# Editing a minibinder against a YprB ribonuclease H-like protein

The target was a YprB ribonuclease H-like domain-containing protein from Anaerostipes.

Target sequence: METKENLLYLDIETTGLSPETSALSVIGCCEKGREPRQWFNESGLEQKQILTSFLSCADSYDVIVTYNGGTFDLPFLKKKCEEFGLPYSLDSKRCIDLYKNLRSFRHLLPLKNLKQKSVEEFLGIQRTDRISGRQLIKVYQDYIKTKDPELKSMILQHNKEDILSLSRIQSLLIFEPLAGGHFSVEEHSLSEHTFSVRLSLPFNTPVPLSFKKSGHRLEISGAEANLQCPLIHGQLKHYHKNIKDYRYLPLEDIVIPVSMAAFVDRSAVLKPVPENCYTRFCPDETFCSNPGDLFQYCKDIVYYLLRKDK

Starting binder: MREKIREDLDKYPFFDKAYEDELARLLKIMERAKEKKEREGDDEEVIEKLEEIIEVIEEKLEKLRKERRRRR

Co-folded model of the target and the binder:
């Protein structure tokens, strides 16, 4: 299936965080797999010119992709459009903020922080330049005074590497579709201790990933995933997605519908946690040969493995 | 009332599947709740609701048990 949306990767450089006191120094953008286009504020007085050129370029794109640009880049550009009397044409476009998306799944990533450099390192992206954004402000100020072409090259290279990384970082946005059941069940097998399911994914994962919870394991590589579920006394645990629809009876170790728990003494009823909100069942021939039931089970287990604990 | 009970049970994904043991446990829990309410002299309307719930669960269990017998 082909997407009909054209995506534009965007990163800006500025002389500070506040658009009221700061200037645009670079606007850079690209399509996936293409060389970035960059507009550089040569004199420190050309913000309107570079913004106008970028907006014209951006008109043919449906989606803007950024890293933390919903907080910084886009509001900055909007304020500059207001300052210069330009229509903010990006308002009509869909925006994907990679930082915001990754933040939602922070718990699944073995990262100390979500700085763009840290995500790049996790993905194996190699950079030639490690200059910080704060250091880059000084470099631009020095360029304005000296016109040293090496300083301009440093600024453009930093912006270029930030932009080129965005499409590769985007390939890590797999968790929402996985948690929503965007996969197909290809095969299953049953052994004495394990129920195994092979899944096909509508995307390629950028690095191998593995998740484990309550003896269940999901291993993801390329466009495939393997789900391994423990079989205990011939039974599987079907963890329920909507735990708010249930109540837990600790003495019986069972969950029951909320409406039925209303008839049981309140002292014997707790709100469930994800780890105890399951029903045991035997995966007999009726279950295993029913594609709908098998898929729904896999969907609920994948969701369980990926959900935030709390 | 029975329709609403069935809709509620449909949120519990195992009532039309081969999860006989867990459904039987649910039945016993509801029967125990009804007996306690009867001993305490609770509202007849509450007891009637419990009876309907028990009947719906019993119907599902009977259907599952018939299906297992047919496959053997």
């Amino acid at each position: 299936m082909e997407t009909k949306e054209n995506l534009l990767y965007l990163d800006i450089e500025t002389t500070g965080l506040s658009p009221e006191t700061s200037a645009l120094s670079v606007i850079g953008c690209c399509e996936k797999g293409r060389e970035p286009r960059q507009w550089f504020n040569e004199s420190g007085l050309e913000q309107k010119q570079i913004l106008t050129s970028f907006l014209s370029c951006a008109d043919s794109y449906d989606v803007i992709v950024t890293y933390n640009g919903g907080t910084f880049d886009l509001p900055f550009l909007k304020k500059k459009c207001e300052e210069f009397g330009l229509p903010y044409s990006l308002d009509s476009k869909r925006c994907i903020d990679l930082y915001k998306n990754l933040r939602s799944f922070r718990h699944l990533l073995p990262l100390k922080n979500l700085k763009q450099k840290s995500v790049e390192e996790f993905l194996g992206i190699q950079r030639t330049d490690r200059i910080s954004g704060r250091q880059l402000i000084k470099v631009y100020q020095d360029y304005i005074k000296t016109k040293d072409p090496e300083l301009k090259s440093m600024i453009l290279q930093h912006n270029k590497e930030d932009i080129l990384s965005l499409s590769r970082i985007q390939s890590l946005l797999i968790f929402e579709p996985l948690a929503g059941g965007h996969f197909s069940v290809e095969e299953h097998s049953l052994s004495e201790h394990t129920f195994s399911v092979r899944l096909s994914l509508p995307f390629n994962t950028p690095v191998p990933l593995s998740f484990k919870k309550s003896g269940h394991r999901l291993e993801i590589s390329g466009a495939e995933a393997n789900l391994q579920c423990p079989l205990i006394h011939g039974q599987l645990k079907h963890y329920h997605k909507n735990i708010k629809d249930y109540r837990y009876l600790p003495l019986e170790d069972i969950v029951i519908p909320v409406s039925m728990a209303a008839f049981v003494d309140r002292s014997a009823v707790l709100k469930p946690v994800p780890e105890n909100c399951y029903t045991r069942f035997c995966p007999d021939e009726t279950f295993c040969s029913n594609p709908g039931d098998l898929f729904q089970y896999c969907k609920d287990i994948v969701y369980y493995l990926l959900r935030k604990d709390k | 009332m029975r329709e609403k009970i069935r809709e509620d049970l449909d949120k519990y994904p195992f009532f039309d599947k081969a999860y006989e043991d867990e459904l039987a446990r649910l039945l016993k829990i509801m029967e125990r709740a009804k007996e306690k309410k009867e001993r305490e002299g609770d509202d007849e309307e509450v007891i009637e609701k419990l009876e309907e719930i028990i009947e719906v669960i019993e119907e599902k269990l009977e259907k599952l048990r018939k299906e297992r017998r047919r496959r053997r």

All structures and binding changes described here were predicted by computation, not observed in an experiment.

## Y12W/V46T

With Y12W/V46T, the binder was predicted to bind about as readily as before. In helix 1, tryptophan kept the tyrosine's packing against target Y246 and P257 and its hydrogen bond to the target's V255 backbone, though it no longer packed against V255. In helix 3, threonine, similar in shape to valine, stayed against target F263. The starting design remained the current lead.

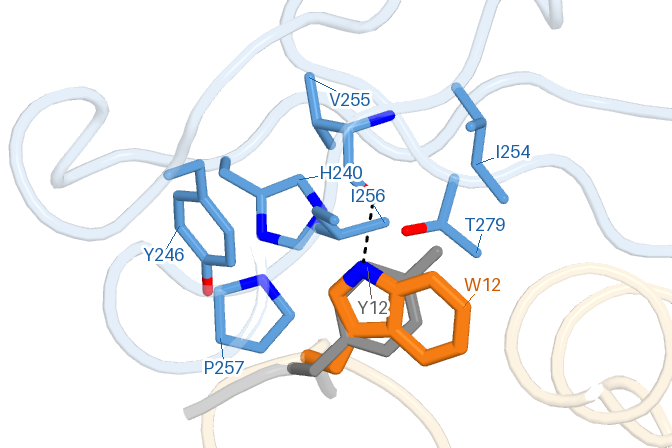
Y12W near target Y246, V255 and P257, with the old side chain gray, the new one orange and target residues blue. In every panel, a dashed line is a polar contact in that particular model; the text counts only contacts that most of the models share.

## Y19F/K37L/R71M

In the Y19F/K37L/R71M mutant, predicted recognition of the target was poorer. Binder position 19, in helix 2, still met target F281 without its hydroxyl, and position 71 remained marginal. Leucine at 37, however, only grazed target F263, where the longer lysine had rested, and binder R32 lost its salt bridge to target E252. A looser hold along helix 2 may explain the decline.

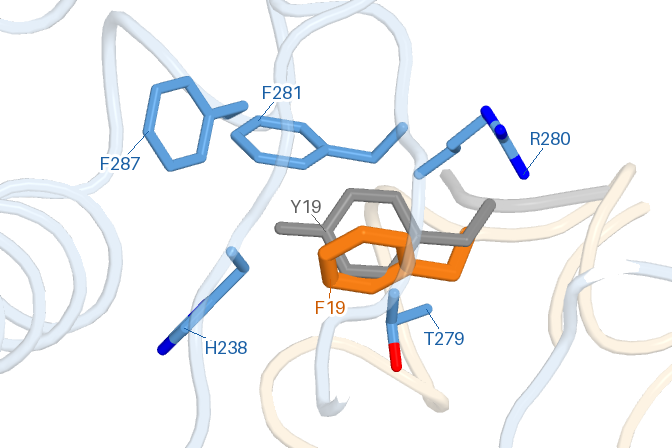
Y19F with target H238, T279, R280 and F281.

## A18L/I29F

For A18L/I29F, the computed verdict was weaker binding. Leucine at loop position 18 found no stable partner. Phenylalanine at 29, in helix 2, kept target L249 and E252 but exchanged I254 for V264. The binder shifted, losing polar contacts made by its D8, R25 and R32. Added bulk probably disturbed the seating, though either edit could have been responsible.

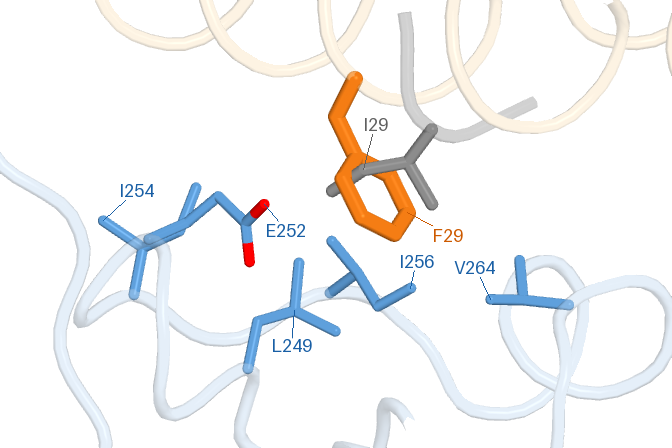
I29F among target L249, E252, I254 and V264.

## F14E/I29K

After F14E/I29K, modelled binding was far worse than that of the current lead. The binder's F14 ring had lain against target H238, H240 and T279; glutamate kept only H240 and hydrogen-bonded to target Y246. Lysine at 29 formed a salt bridge with target E252, but binder R32 lost its own, and the pose moved. Putting charges at two hydrophobic contacts plausibly cost more than the new bonds returned.

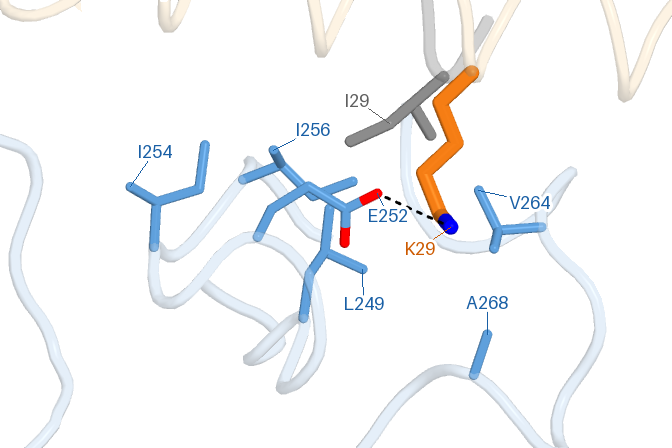
I29K beside target L249, E252, I254 and V264.

## Y19E/I53F/R71A

The predicted change for Y19E/I53F/R71A was a large decrease in binding. Glutamate at 19 actually gained hydrogen bonds to the backbone of target R280 and C282, phenylalanine at 53 kept target M260 and F263, and position 71 had little to lose. Elsewhere, binder R25 and I29 came off target I254, and binder D8 lost its bond to target S259. Those losses may have mattered, but no single edit could be blamed.

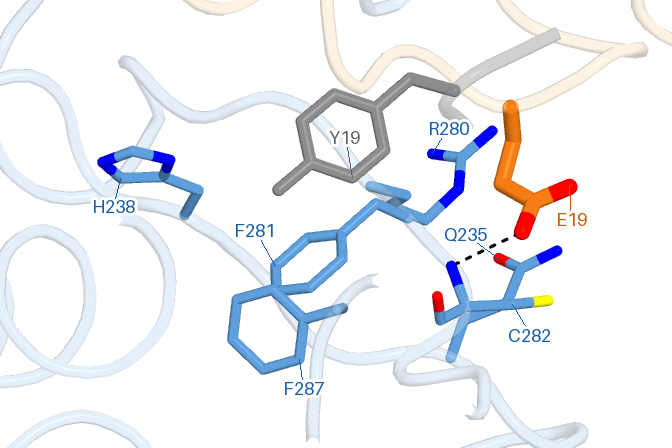
Y19E with target Q235, R280, F281 and C282.

## Y12W/F14P

Introducing Y12W/F14P was predicted to improve binding. Tryptophan kept target Y246 and the bond to the V255 backbone, and now reached target I254 and T279, hydrogen-bonding to the latter. Proline at 14 retained only target H238, while neighbouring binder F15 settled against target H238 and F281.

Y12W had made no evident difference alongside V46T, so proline may have reshaped the loop and freed room at T279 for the larger ring. F14P was never tried alone. This mutant became the current lead.

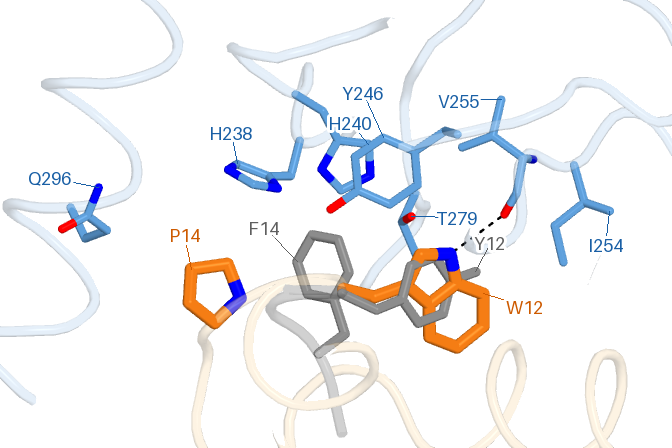
Y12W and F14P with target H238, Y246, I254, V255 and T279.

## P13A/K17L/L50A

Carrying P13A/K17L/L50A, the binder was expected to bind more readily than the current lead. Alanine at 13 gave up the proline's contacts with target H238 and T279, while the backbone of binder W12 gained a hydrogen bond to T279. Leucine at 17 stayed on target T286, and alanine at 50 on target F263. Binder M30 now also reached F263, and binder I29 regained target I254.

A more flexible loop and a smaller side chain in helix 3 may have allowed a closer fit. All three edits were carried forward into the current lead.

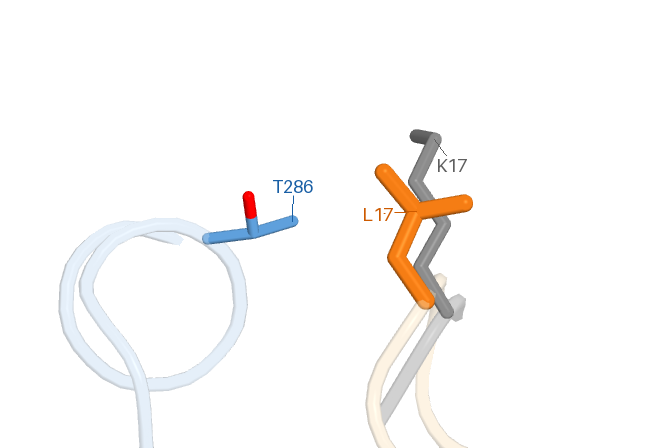
K17L beside target T286.

## A33V/A50V

In the A33V/A50V mutant, modelled recognition was essentially intact. Both valines lay against target F263, as the alanines had, although position 33 lost target V264. Binder K37 gained a hydrogen bond to the F263 backbone as binder M30 left that residue. The patch seemed to accommodate slightly larger hydrophobic groups without rewarding them, and the edits were not kept.

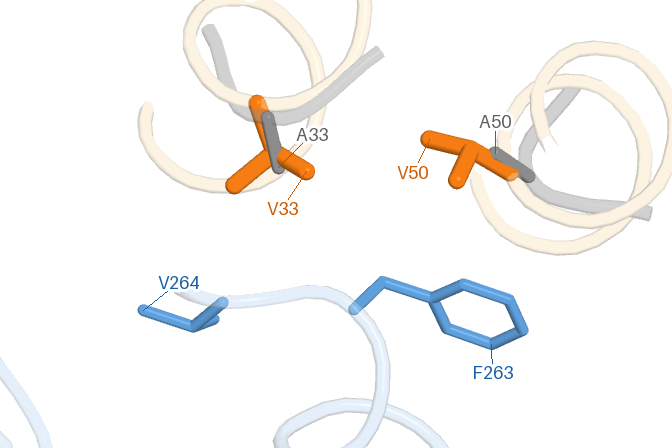
A33V and A50V with target F263 and V264.

## K11R/D16G/Y19S

The verdict on K11R/D16G/Y19S was that predicted binding held steady. Position 11 remained peripheral, and glycine at 16 lost a backbone hydrogen bond to target D293. Serine at 19 merely brushed target F281, where tyrosine had covered T279, R280 and F281. The contacts did not explain why these losses cost so little, but the ring was apparently dispensable here. The current lead stood.

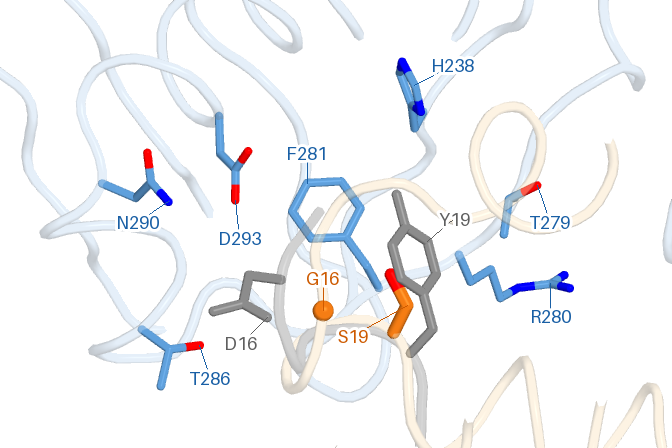
Y19S and D16G with target T279, R280, F281 and D293.

## A18S/E44P

After A18S/E44P, computed binding was far worse than that of the current lead, and the binder could not be placed reliably on the target. Binder A18 had nestled against target F281 and paired backbone to backbone with target C282, whereas binder E44 had no lasting contact. Proline lacks the amide hydrogen a helix relies on, so it may have disrupted helix 3, though harm from the serine could not be excluded.

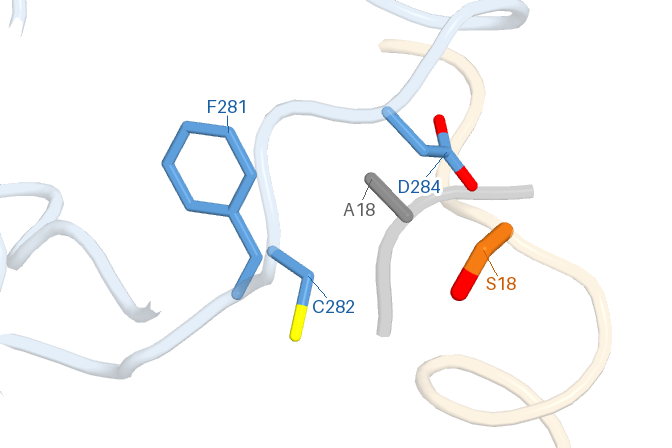
A18S near target F281, C282 and D284.

## D8H/K49S/R68L

For D8H/K49S/R68L, the predicted change in binding was negligible. Histidine at 8 reproduced the aspartate's contact with target P257 and its hydrogen bond to target S259, and serine at 49 still touched target F263. Leucine at 68 gave up a salt bridge to target D284, suggesting that this pair contributed little. None of the edits was retained.

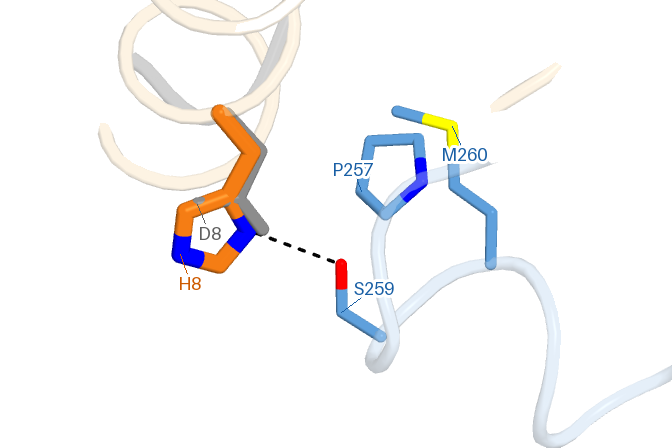
D8H with target P257, S259 and M260.

## A18Y/E22K

Introducing A18Y/E22K was predicted to weaken binding. Tyrosine at 18 lost the alanine's hold on target F281 and C282, perhaps because it was too large. The charge reversal at 22 removed a salt bridge to target R280, and the lysine bonded to target H238 instead. That bridge had also vanished harmlessly in K11R/D16G/Y19S, so the likelier costs lay at position 18 and at binder W12, which lost target I254 and its bonds to T279.

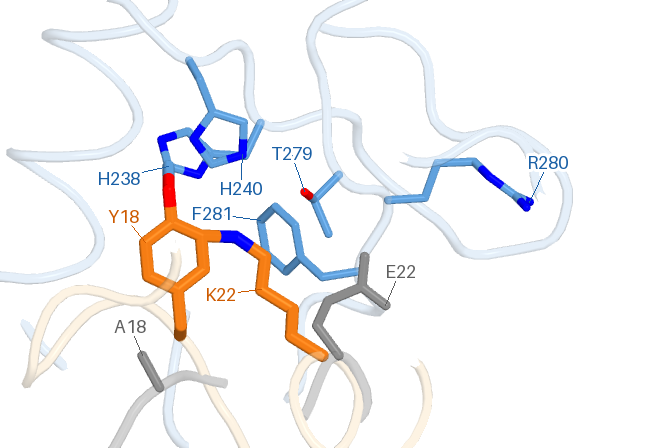
A18Y and E22K near target H238, T279, R280 and F281, with the old binder laid onto the new pose.

## Y19Q/L26K/A33D

With Y19Q/L26K/A33D, the binder was predicted to bind far less readily. Glutamine at 19 kept only target F281, lysine at 26 left target I256 and M260 for I254, and aspartate at 33 lost target V264. Binder W12 again lost its bonds to target T279. Since serine had been tolerated at 19, the two charges facing a hydrophobic surface were the stronger suspects.

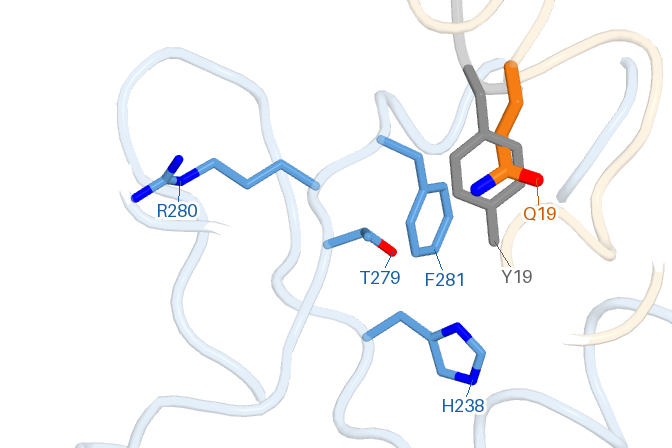
Y19Q with target H238, T279, R280 and F281.

## D8H/R25N

In the D8H/R25N mutant, predicted recognition was about the same. Histidine again preserved the contacts with target P257 and S259. The shorter asparagine at 25 lost a hydrogen bond to the target's E252 backbone and scarcely reached I254, but it also removed a positive charge near target R280. These effects may have cancelled, and the current lead was unchanged.

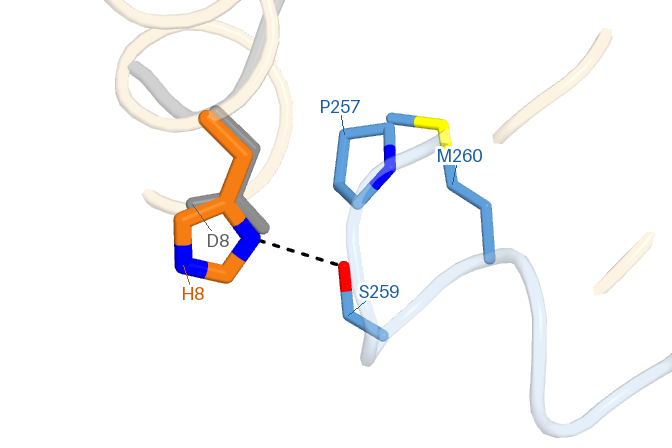
D8H beside target P257, S259 and M260.

## L9M/D21S/A33H

For L9M/D21S/A33H, the computed verdict was steady binding. Methionine at 9 took over the leucine's contact with target M260, and the previously marginal position 21 hydrogen-bonded to target Q235. Histidine at 33 kept target F263 and V264 and added a bond to E252. Losses elsewhere, including binder L26 leaving M260, may have offset these gains, and the edits were not adopted.

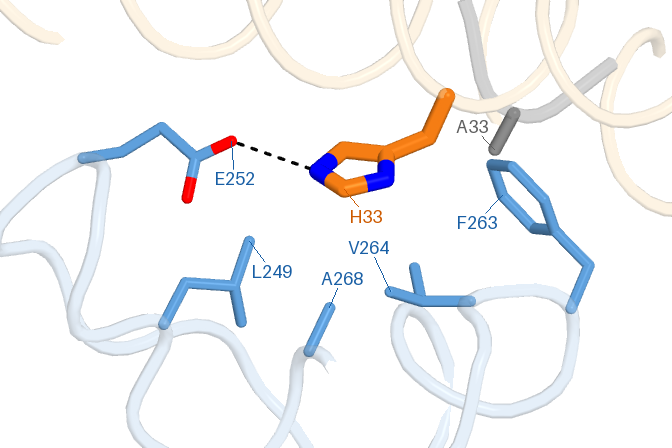
A33H among target L249, E252, F263 and V264.

## The final design and what the target wants

The best design was Y12W/P13A/F14P/K17L/L50A, predicted to bind far better than the start, with a confidently modelled interface.

Final binder: MREKIREDLDKWAPFDLAYEDELARLLKIMERAKEKKEREGDDEEVIEKAEEIIEVIEEKLEKLRKERRRRR

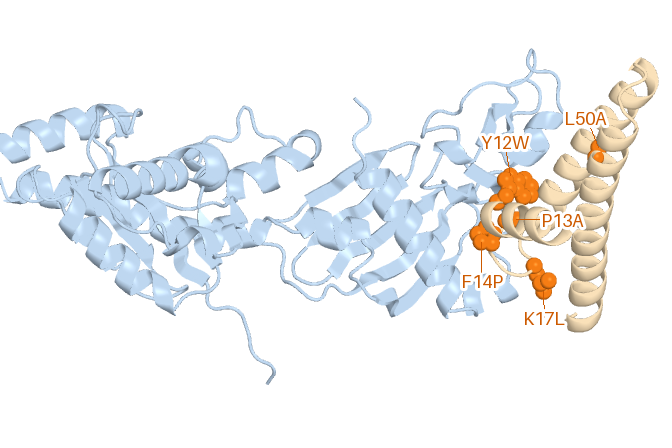
The final complex, with the target pale blue, the binder pale orange and side chains that differ from the start as orange spheres.

The predictions favored tryptophan at binder position 12, lying against target Y246, I254 and P257 and hydrogen-bonded to V255 and T279, when it was paired with proline at 14. In the binder's loop, F15 sat among target H238, F281, F287 and Y297, while the small A18 paired its backbone with target C282. Every mutant that replaced A18 fared worse, although each carried another edit.

Along the helices, the predictions favored hydrophobic side chains at binder positions 9, 26, 29, 30 and 53, covering the target surface formed by L249, I254, I256, M260 and F263. Alanine or valine sufficed at 50, and either aspartate or histidine at 8 supplied the bond to target S259. Position 33 accepted alanine, valine or histidine.

On the evidence of combined edits, the predictions argued against charges at 14, 26, 29 and 33, extra bulk at 18 and 29, and proline within helix 3. Individual salt bridges were often expendable, and extra hydrogen bonds did not by themselves improve predicted binding.